Fitting a small binder to the helix and strand edge of a Roadblock/LAMTOR2 protein

A site made of a helix, a loop and the edge of a β-sheet asks several things of a binder at once. Nonpolar side chains need covering, exposed backbone groups need hydrogen-bond partners, and the charges around them must be paired or left in water. The target here is a Roadblock/LAMTOR2 domain-containing protein from a Candidatus Lokiarchaeota archaeon, and its partner is a 66-residue minibinder.

Target sequence: MVFKSIERIKQAIPDILHIAMFYNNGTIFETTFSQDLNIPKLGENFAEILKRFRKVYNLLNFDYNKYEKVIFETEDISIFIIKLGEESNIALFFKKEEPQDINLKPIRKYLDRIQELIDMDKEEL

Starting binder sequence: NDTVEYNDDGTITVTLVESPDVKVTFDIKDLYYDEEEKGHVMDLYMTKDGETRFFRPTGLKKKENN

All structures and outcomes are computed rather than measured, with each mutation judged by how a predictive model rates the interface. In the starting model, the binder's first three strands lie against the target helix that carries Arg52, Lys55, Val56 and Leu59. Its sixth strand pairs with the target's strand at Lys69 and Ile71, and several binder residues surround Phe62 in the target's loop. Each design is made from, and compared with, the best one so far, called the parent sequence.

The first design changes aspartate 2 to glutamate and valine 14 to isoleucine. Binder Asp2 forms a salt bridge with target Lys55, while binder Val14 rests on target Val56. The pair is expected to reduce affinity greatly. Both longer side chains now contact target Leu59, and binder Val4 loses its hold on that residue. The added length may shift the strands along the helix, though neither mutation can be blamed alone.

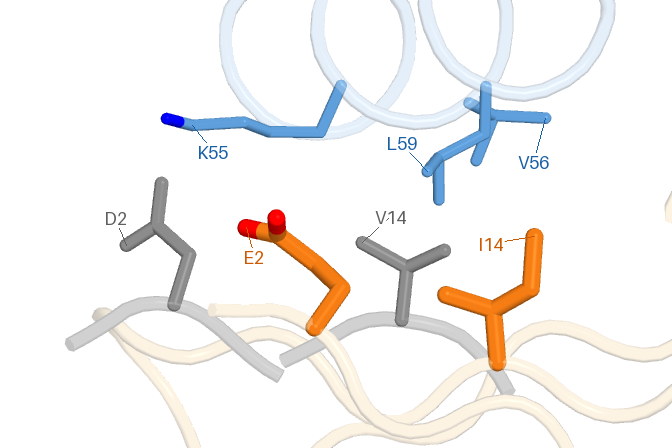
Aspartate 2 to glutamate and valine 14 to isoleucine, with old side chains in gray, new ones in orange, and target Lys55, Val56 and Leu59 in blue. In every panel, a dashed line is a polar contact in that particular model; a bond that most other predictions lack is treated as absent in the text.

Leucine 60 to glutamine alters a sixth-strand residue that sits against target Tyr57, Phe62 and Glu68. A large reduction in affinity is expected, and the model cannot place the binder reliably. A polar amide probably pays too much to shed its water between two aromatic rings.

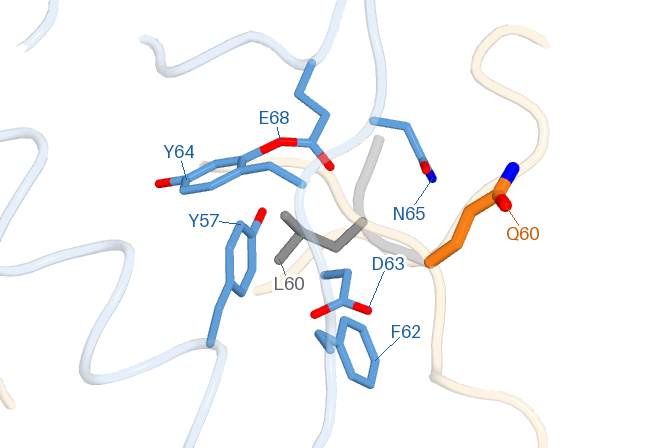
Leucine 60 to glutamine, with target Tyr57, Phe62 and Glu68.

Glutamate 37 to isoleucine replaces a loop residue that forms a salt bridge with target Lys69. Affinity is expected to stay about the same, and the parent sequence is retained. The isoleucine only grazes target Glu68, while binder Thr58 and Lys61 gain backbone hydrogen bonds. Either the ion pair is worth little or these adjustments compensate for it.

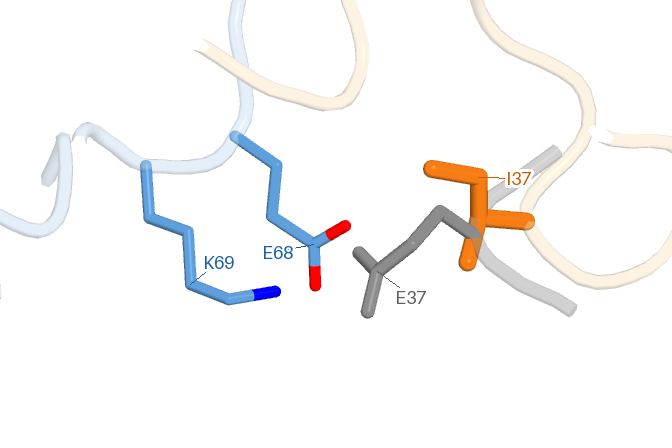
Glutamate 37 to isoleucine, with target Glu68 and Lys69.

Another design combines aspartate 2 to glycine with histidine 40 to tyrosine. Binder Asp2 is the partner of target Lys55, and His40, in the binder's fifth strand, lies on target Phe62. Together they are expected to enhance affinity, and this becomes the parent sequence. The salt bridge disappears, Tyr40 keeps the contact with Phe62, and binder Val4 and Val14 now reach target Leu60. A larger ring may cover Phe62 better, or glycine may let the strands settle onto the helix; the two effects cannot be separated.

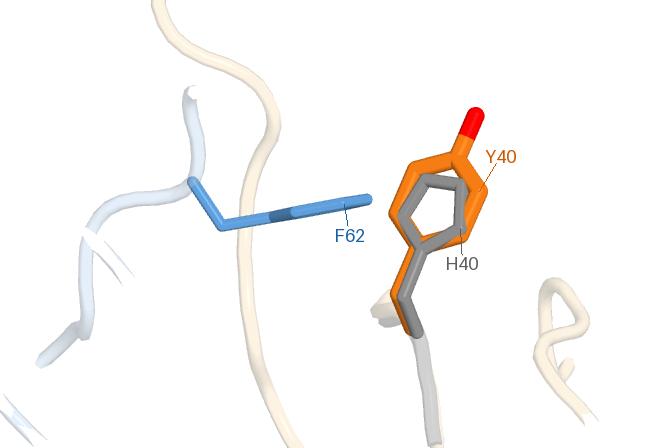
Histidine 40 to tyrosine, with target Phe62.

Leucine 16 to phenylalanine enlarges a second-strand residue lying on target Arg52 and Lys55. This is expected to reduce affinity. The ring touches the same two residues, but binder Val4 and Val14 lose target Leu60, suggesting that the extra bulk props the sheet away from the helix.

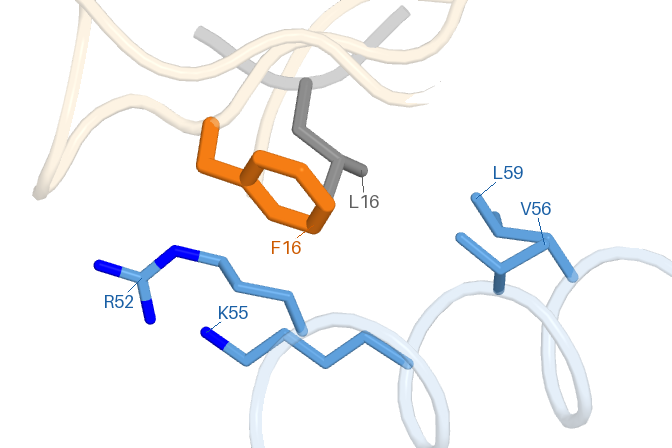
Leucine 16 to phenylalanine, with target Arg52, Lys55, Val56 and Leu59.

Lysine 61 to arginine modifies a binder loop residue whose backbone hydrogen-bonds to target Asp63. Reduced affinity is expected. The arginine keeps that bond, adds another to target Lys66, and packs against Lys66 instead of target Asn65. Farther away, binder Glu18, Val24 and Phe26 lose target Arg52. The local contacts offer no clear explanation for the decline.

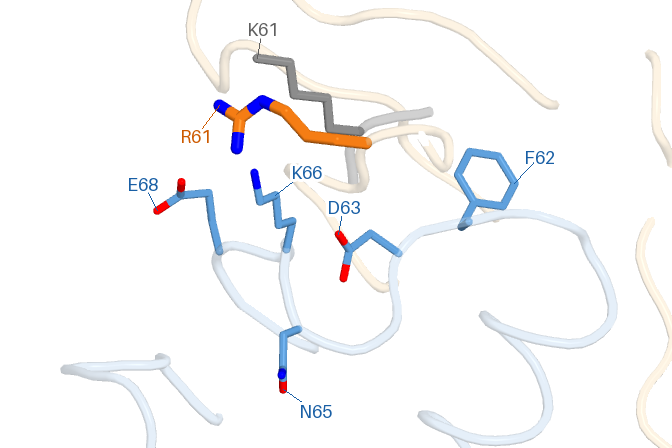
Lysine 61 to arginine, with target Asp63, Asn65 and Lys66.

Arginine 56 to alanine shortens a sixth-strand residue that both packs against target Ile71 and shares a backbone hydrogen bond with it. The mutation is expected to reduce affinity sharply, and no dependable complex emerges. Alanine can make the same backbone bond, so the side chain itself seems to matter, perhaps because its long aliphatic stem covers Ile71 and shelters the paired strands.

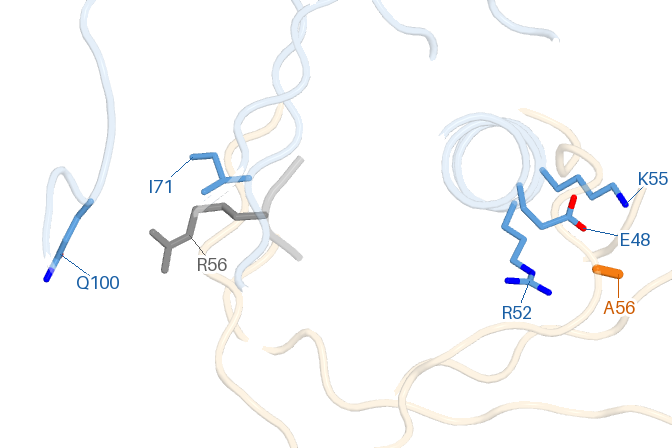
Arginine 56 to alanine, overlaid on the parent's pose, with target Arg52, Lys55 and Ile71.

Isoleucine 28 to tyrosine concerns a loop residue that only brushes target Leu60. The substitution is expected to reduce affinity. Tyrosine finds no lasting partner on the target, and binder contacts with target Arg52 are lost. The effect may be indirect, acting through the packing of the binder itself.

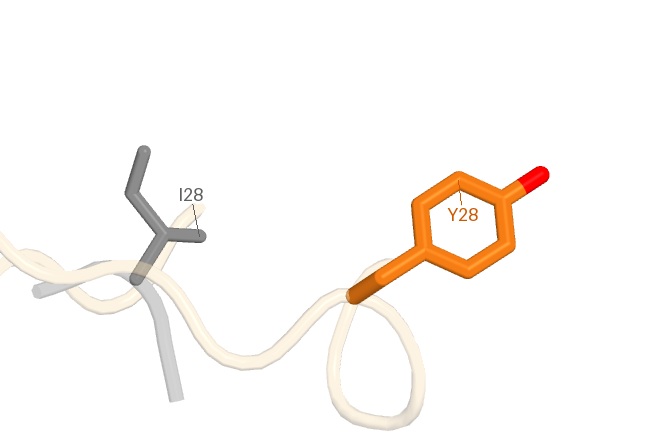
Isoleucine 28 to tyrosine, with the old binder overlaid on the new pose and no target residue near enough to draw.

Phenylalanine 54 to tryptophan changes a sixth-strand residue in light contact with target Ile71, Phe72 and Glu73. It is expected to enhance affinity, and joins Gly2 and Tyr40 in the parent sequence. Trp54 packs against all three target residues, so the larger indole probably spans a gap that the phenyl ring leaves open.

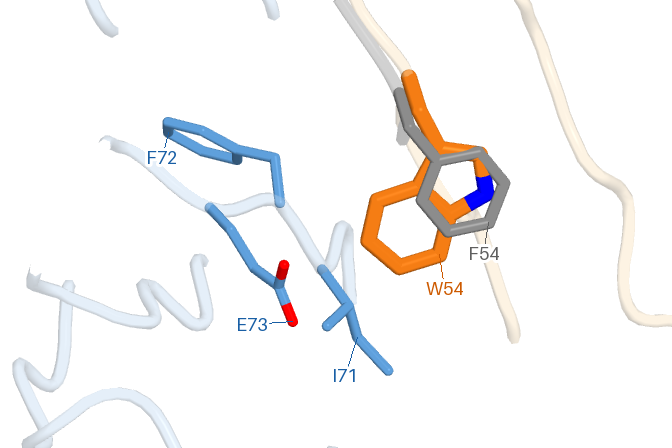
Phenylalanine 54 to tryptophan, with target Ile71, Phe72 and Glu73.

Glycine 2 to aspartate and tyrosine 40 to histidine restore two starting residues while keeping Trp54. Binder Gly2 scarcely meets target Leu59, and Tyr40 lies on target Phe62. The reversal is expected to reduce affinity. The salt bridge to target Lys55 returns, but binder Val14 loses target Leu60 and binder Met42 loses Phe62. This agrees with the earlier result for the pair and suggests that nonpolar packing is worth more here than the recovered ion pair.

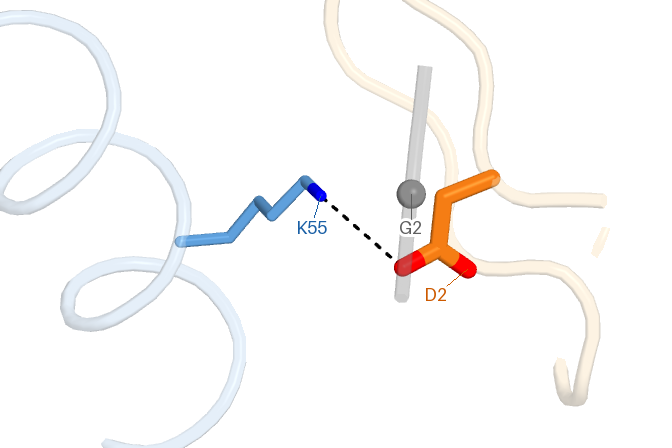
Glycine 2 to aspartate, with the old binder overlaid on the new pose and target Lys55 drawn.

Arginine 56 to valine is paired with lysine 62 to asparagine. The binder's arginine contacts target Ile71, and its lysine rests on target Phe62. A steep fall in affinity is expected, with the binder's position left uncertain. As with alanine, a short residue at binder position 56 may leave Ile71 uncovered, although the asparagine could also contribute.

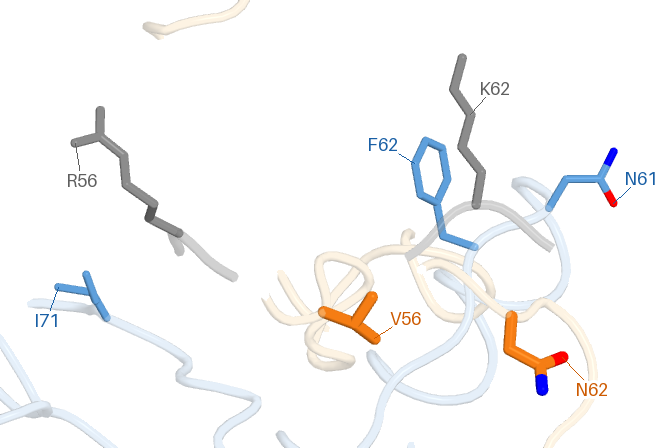
Arginine 56 to valine and lysine 62 to asparagine, overlaid on the parent's pose, with target Asn61, Phe62 and Ile71.

Glutamate 18 to aspartate comes with leucine 44 to glutamine. Binder Glu18 has no persistent target contact in this parent sequence, whereas Leu44, in the fifth strand, packs against target Phe53. The combination is expected to reduce affinity greatly and yields no trustworthy pose. An amide against the aromatic ring is the likelier cause, but it is not tested alone.

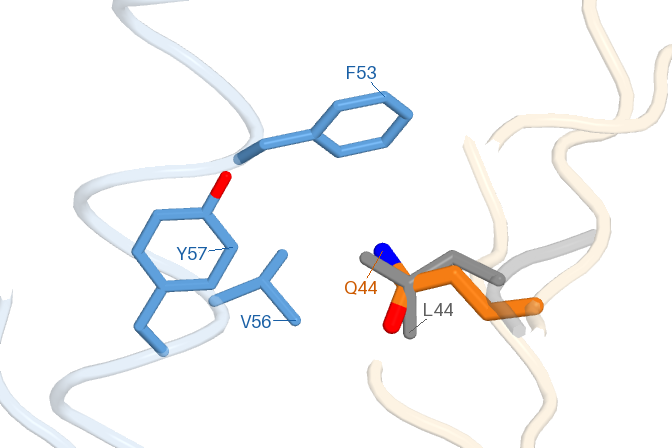
Leucine 44 to glutamine, overlaid on the parent's pose, with target Phe53, Val56 and Tyr57.

Proline 57 to valine replaces a sixth-strand residue touching target Tyr57. Little change in affinity is expected, so the proline stays. Valine reaches target Phe53 and Val70 as well as Tyr57, while binder Trp54 loses target Glu73. The position appears to accept either compact nonpolar residue, and additional contacts need not bring a net gain.

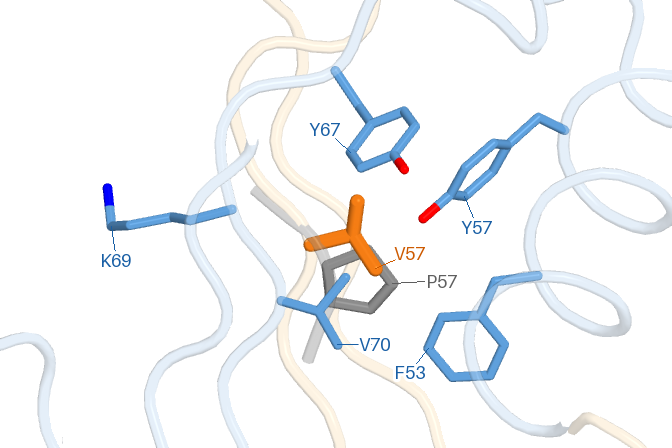
Proline 57 to valine, with target Phe53, Tyr57 and Val70.

Tyrosine 40 to isoleucine and tryptophan 54 to leucine exchange two binder rings for aliphatic groups. The tyrosine covers target Phe62, and the tryptophan covers target Ile71 through Glu73. Affinity is expected to drop sharply, and the model settles on no convincing arrangement. Hydrophobicity alone seems insufficient, with a broad flat surface probably needed at one or both positions.

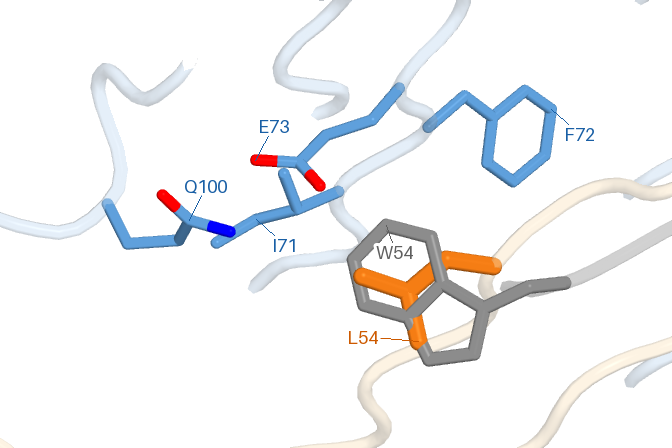
Tryptophan 54 to leucine, with target Ile71, Phe72 and Glu73.

Leucine 60 to isoleucine moves a branch point in the binder side chain that contacts target Tyr57 and Phe62. This is expected to reduce affinity greatly. Isoleucine still touches both rings, and the only contact lost is between binder Met42 and target Leu60, which hardly accounts for so large an effect. Taken with the glutamine result, it suggests that the pocket selects for leucine's shape as well as its nonpolar character.

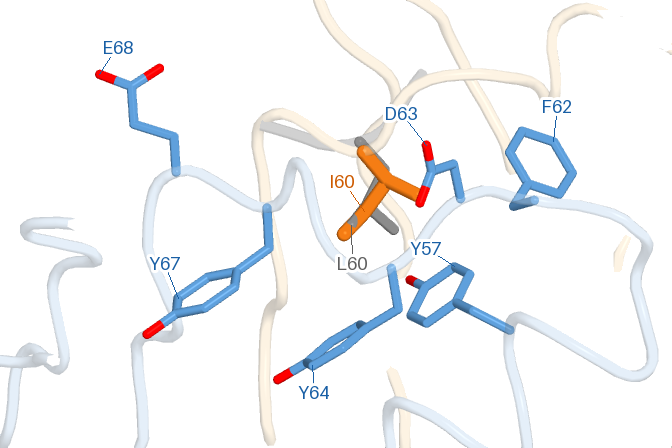
Leucine 60 to isoleucine, with target Tyr57 and Phe62.

Phenylalanine 55 to tryptophan enlarges a sixth-strand ring nestled among target Ile49, Phe53, Val70 and Phe72. A large loss of affinity is expected. The indole meets the same four residues, but the neighboring binder Trp54 loses Phe72. Phenylalanine probably fills this pocket already, so the enlargement that suits the loosely packed position 54 causes crowding here.

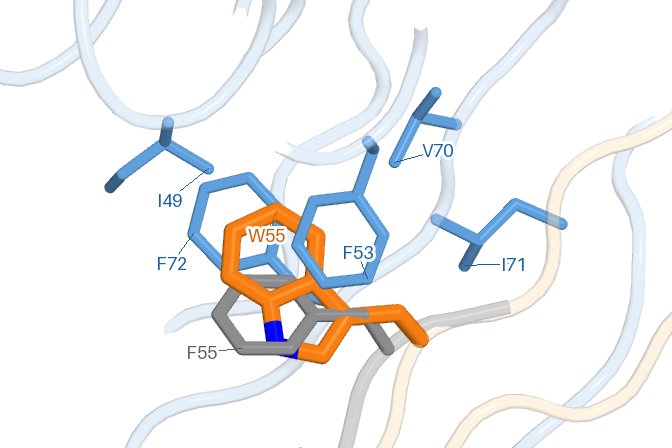
Phenylalanine 55 to tryptophan, with target Ile49, Phe53, Val70 and Phe72.

Glutamate 37 to aspartate accompanies tyrosine 40 to arginine. Binder Glu37 pairs with target Lys69, and Tyr40 with target Phe62. The design is expected to reduce affinity severely, and its placement on the target is unresolved. Because isoleucine is tolerated at binder position 37, suspicion falls mainly on the flexible, charged arginine beside Phe62, though that remains an inference.

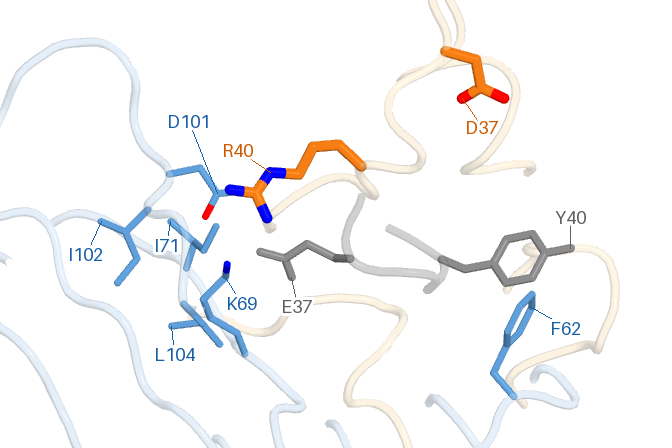
Glutamate 37 to aspartate and tyrosine 40 to arginine, overlaid on the parent's pose, with target Phe62 and Lys69.

Tryptophan 54 to serine removes the ring lying across target Ile71, Phe72 and Glu73. It is expected to reduce affinity. The binder remains docked, but serine makes only glancing contact with the three residues, consistent with a benefit from covering this surface. The milder outcome hints that losing Tyr40 contributes to the sharp drop predicted for the design with Ile40 and Leu54.

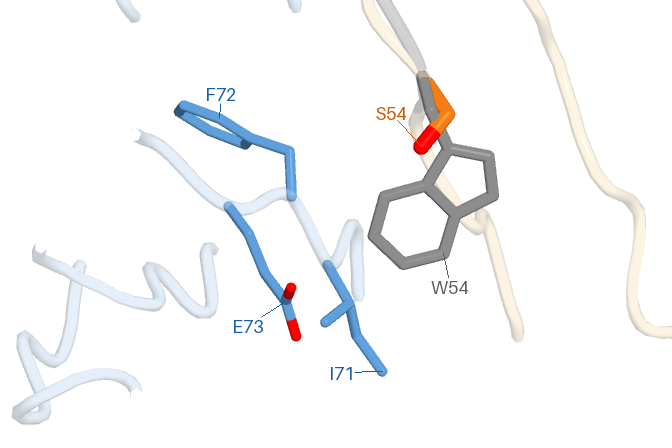
Tryptophan 54 to serine, with target Ile71, Phe72 and Glu73.

Valine 14 to methionine is combined with lysine 63 to leucine. Binder Val14 packs against target Val56 and Leu60; binder Lys63 lies along target Asn58, Asn61 and Phe62, with a backbone hydrogen bond to Asn61. The mutations are expected to reduce affinity greatly, leaving no reliable model of the complex. Methionine may be too long for the helix contact, or leucine may suit the polar asparagines poorly.

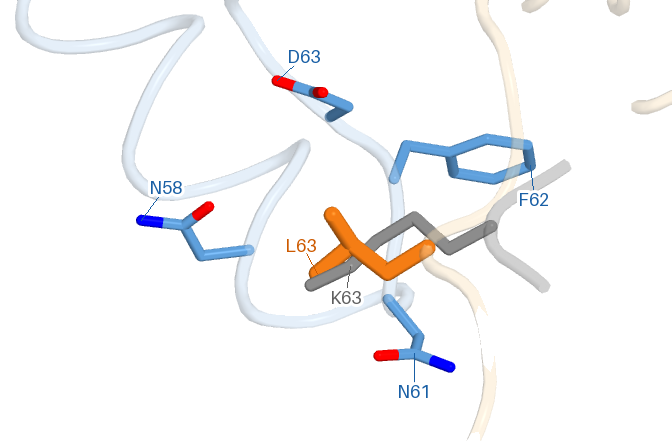
Lysine 63 to leucine, with target Asn58, Asn61 and Phe62.

The best design overall carries aspartate 2 to glycine, histidine 40 to tyrosine and phenylalanine 54 to tryptophan. Its interface is modelled with confidence, and the three mutations together are expected to enhance affinity greatly over the starting binder.

Final binder sequence: NGTVEYNDDGTITVTLVESPDVKVTFDIKDLYYDEEEKGYVMDLYMTKDGETRWFRPTGLKKKENN

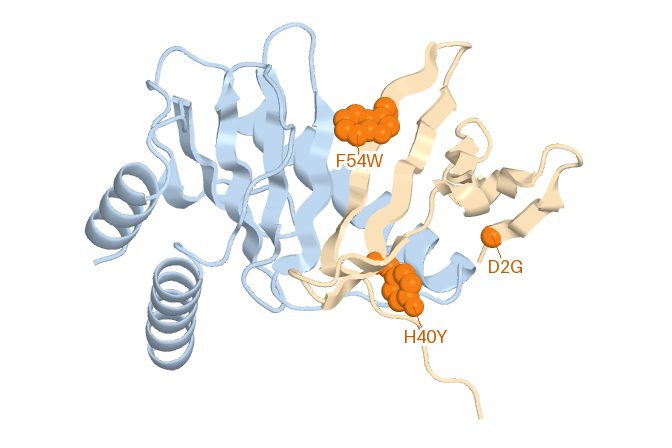
The whole final complex, with the target in pale blue, the binder in pale orange, and side chains that differ from the start as orange spheres.

For this target, the predictions favor a binder strand that pairs with the backbone of target Lys69 and Ile71 and presents closely fitted side chains. On that strand they favor tryptophan at 54 to cover the sheet edge, phenylalanine at 55 for the hydrophobic pocket, long-stemmed arginine at 56, proline or valine at 57, and leucine at 60 against target Tyr57 and Phe62. Elsewhere on the binder they favor leucine at 16, isoleucine at 28 and lysine at 61 over the larger residues tried. Evidence from paired mutations also supports Tyr40 together with Gly2, a small Val14 against the helix, and a nonpolar Leu44.

The changes to avoid, by the same predictions, are polar groups against the target's aromatic cluster, extra bulk or altered branching where the fit is already close, and short side chains at binder position 56. The salt bridges from binder positions 2 and 37 appear dispensable, and the models favor well-shaped nonpolar contact around the paired strands.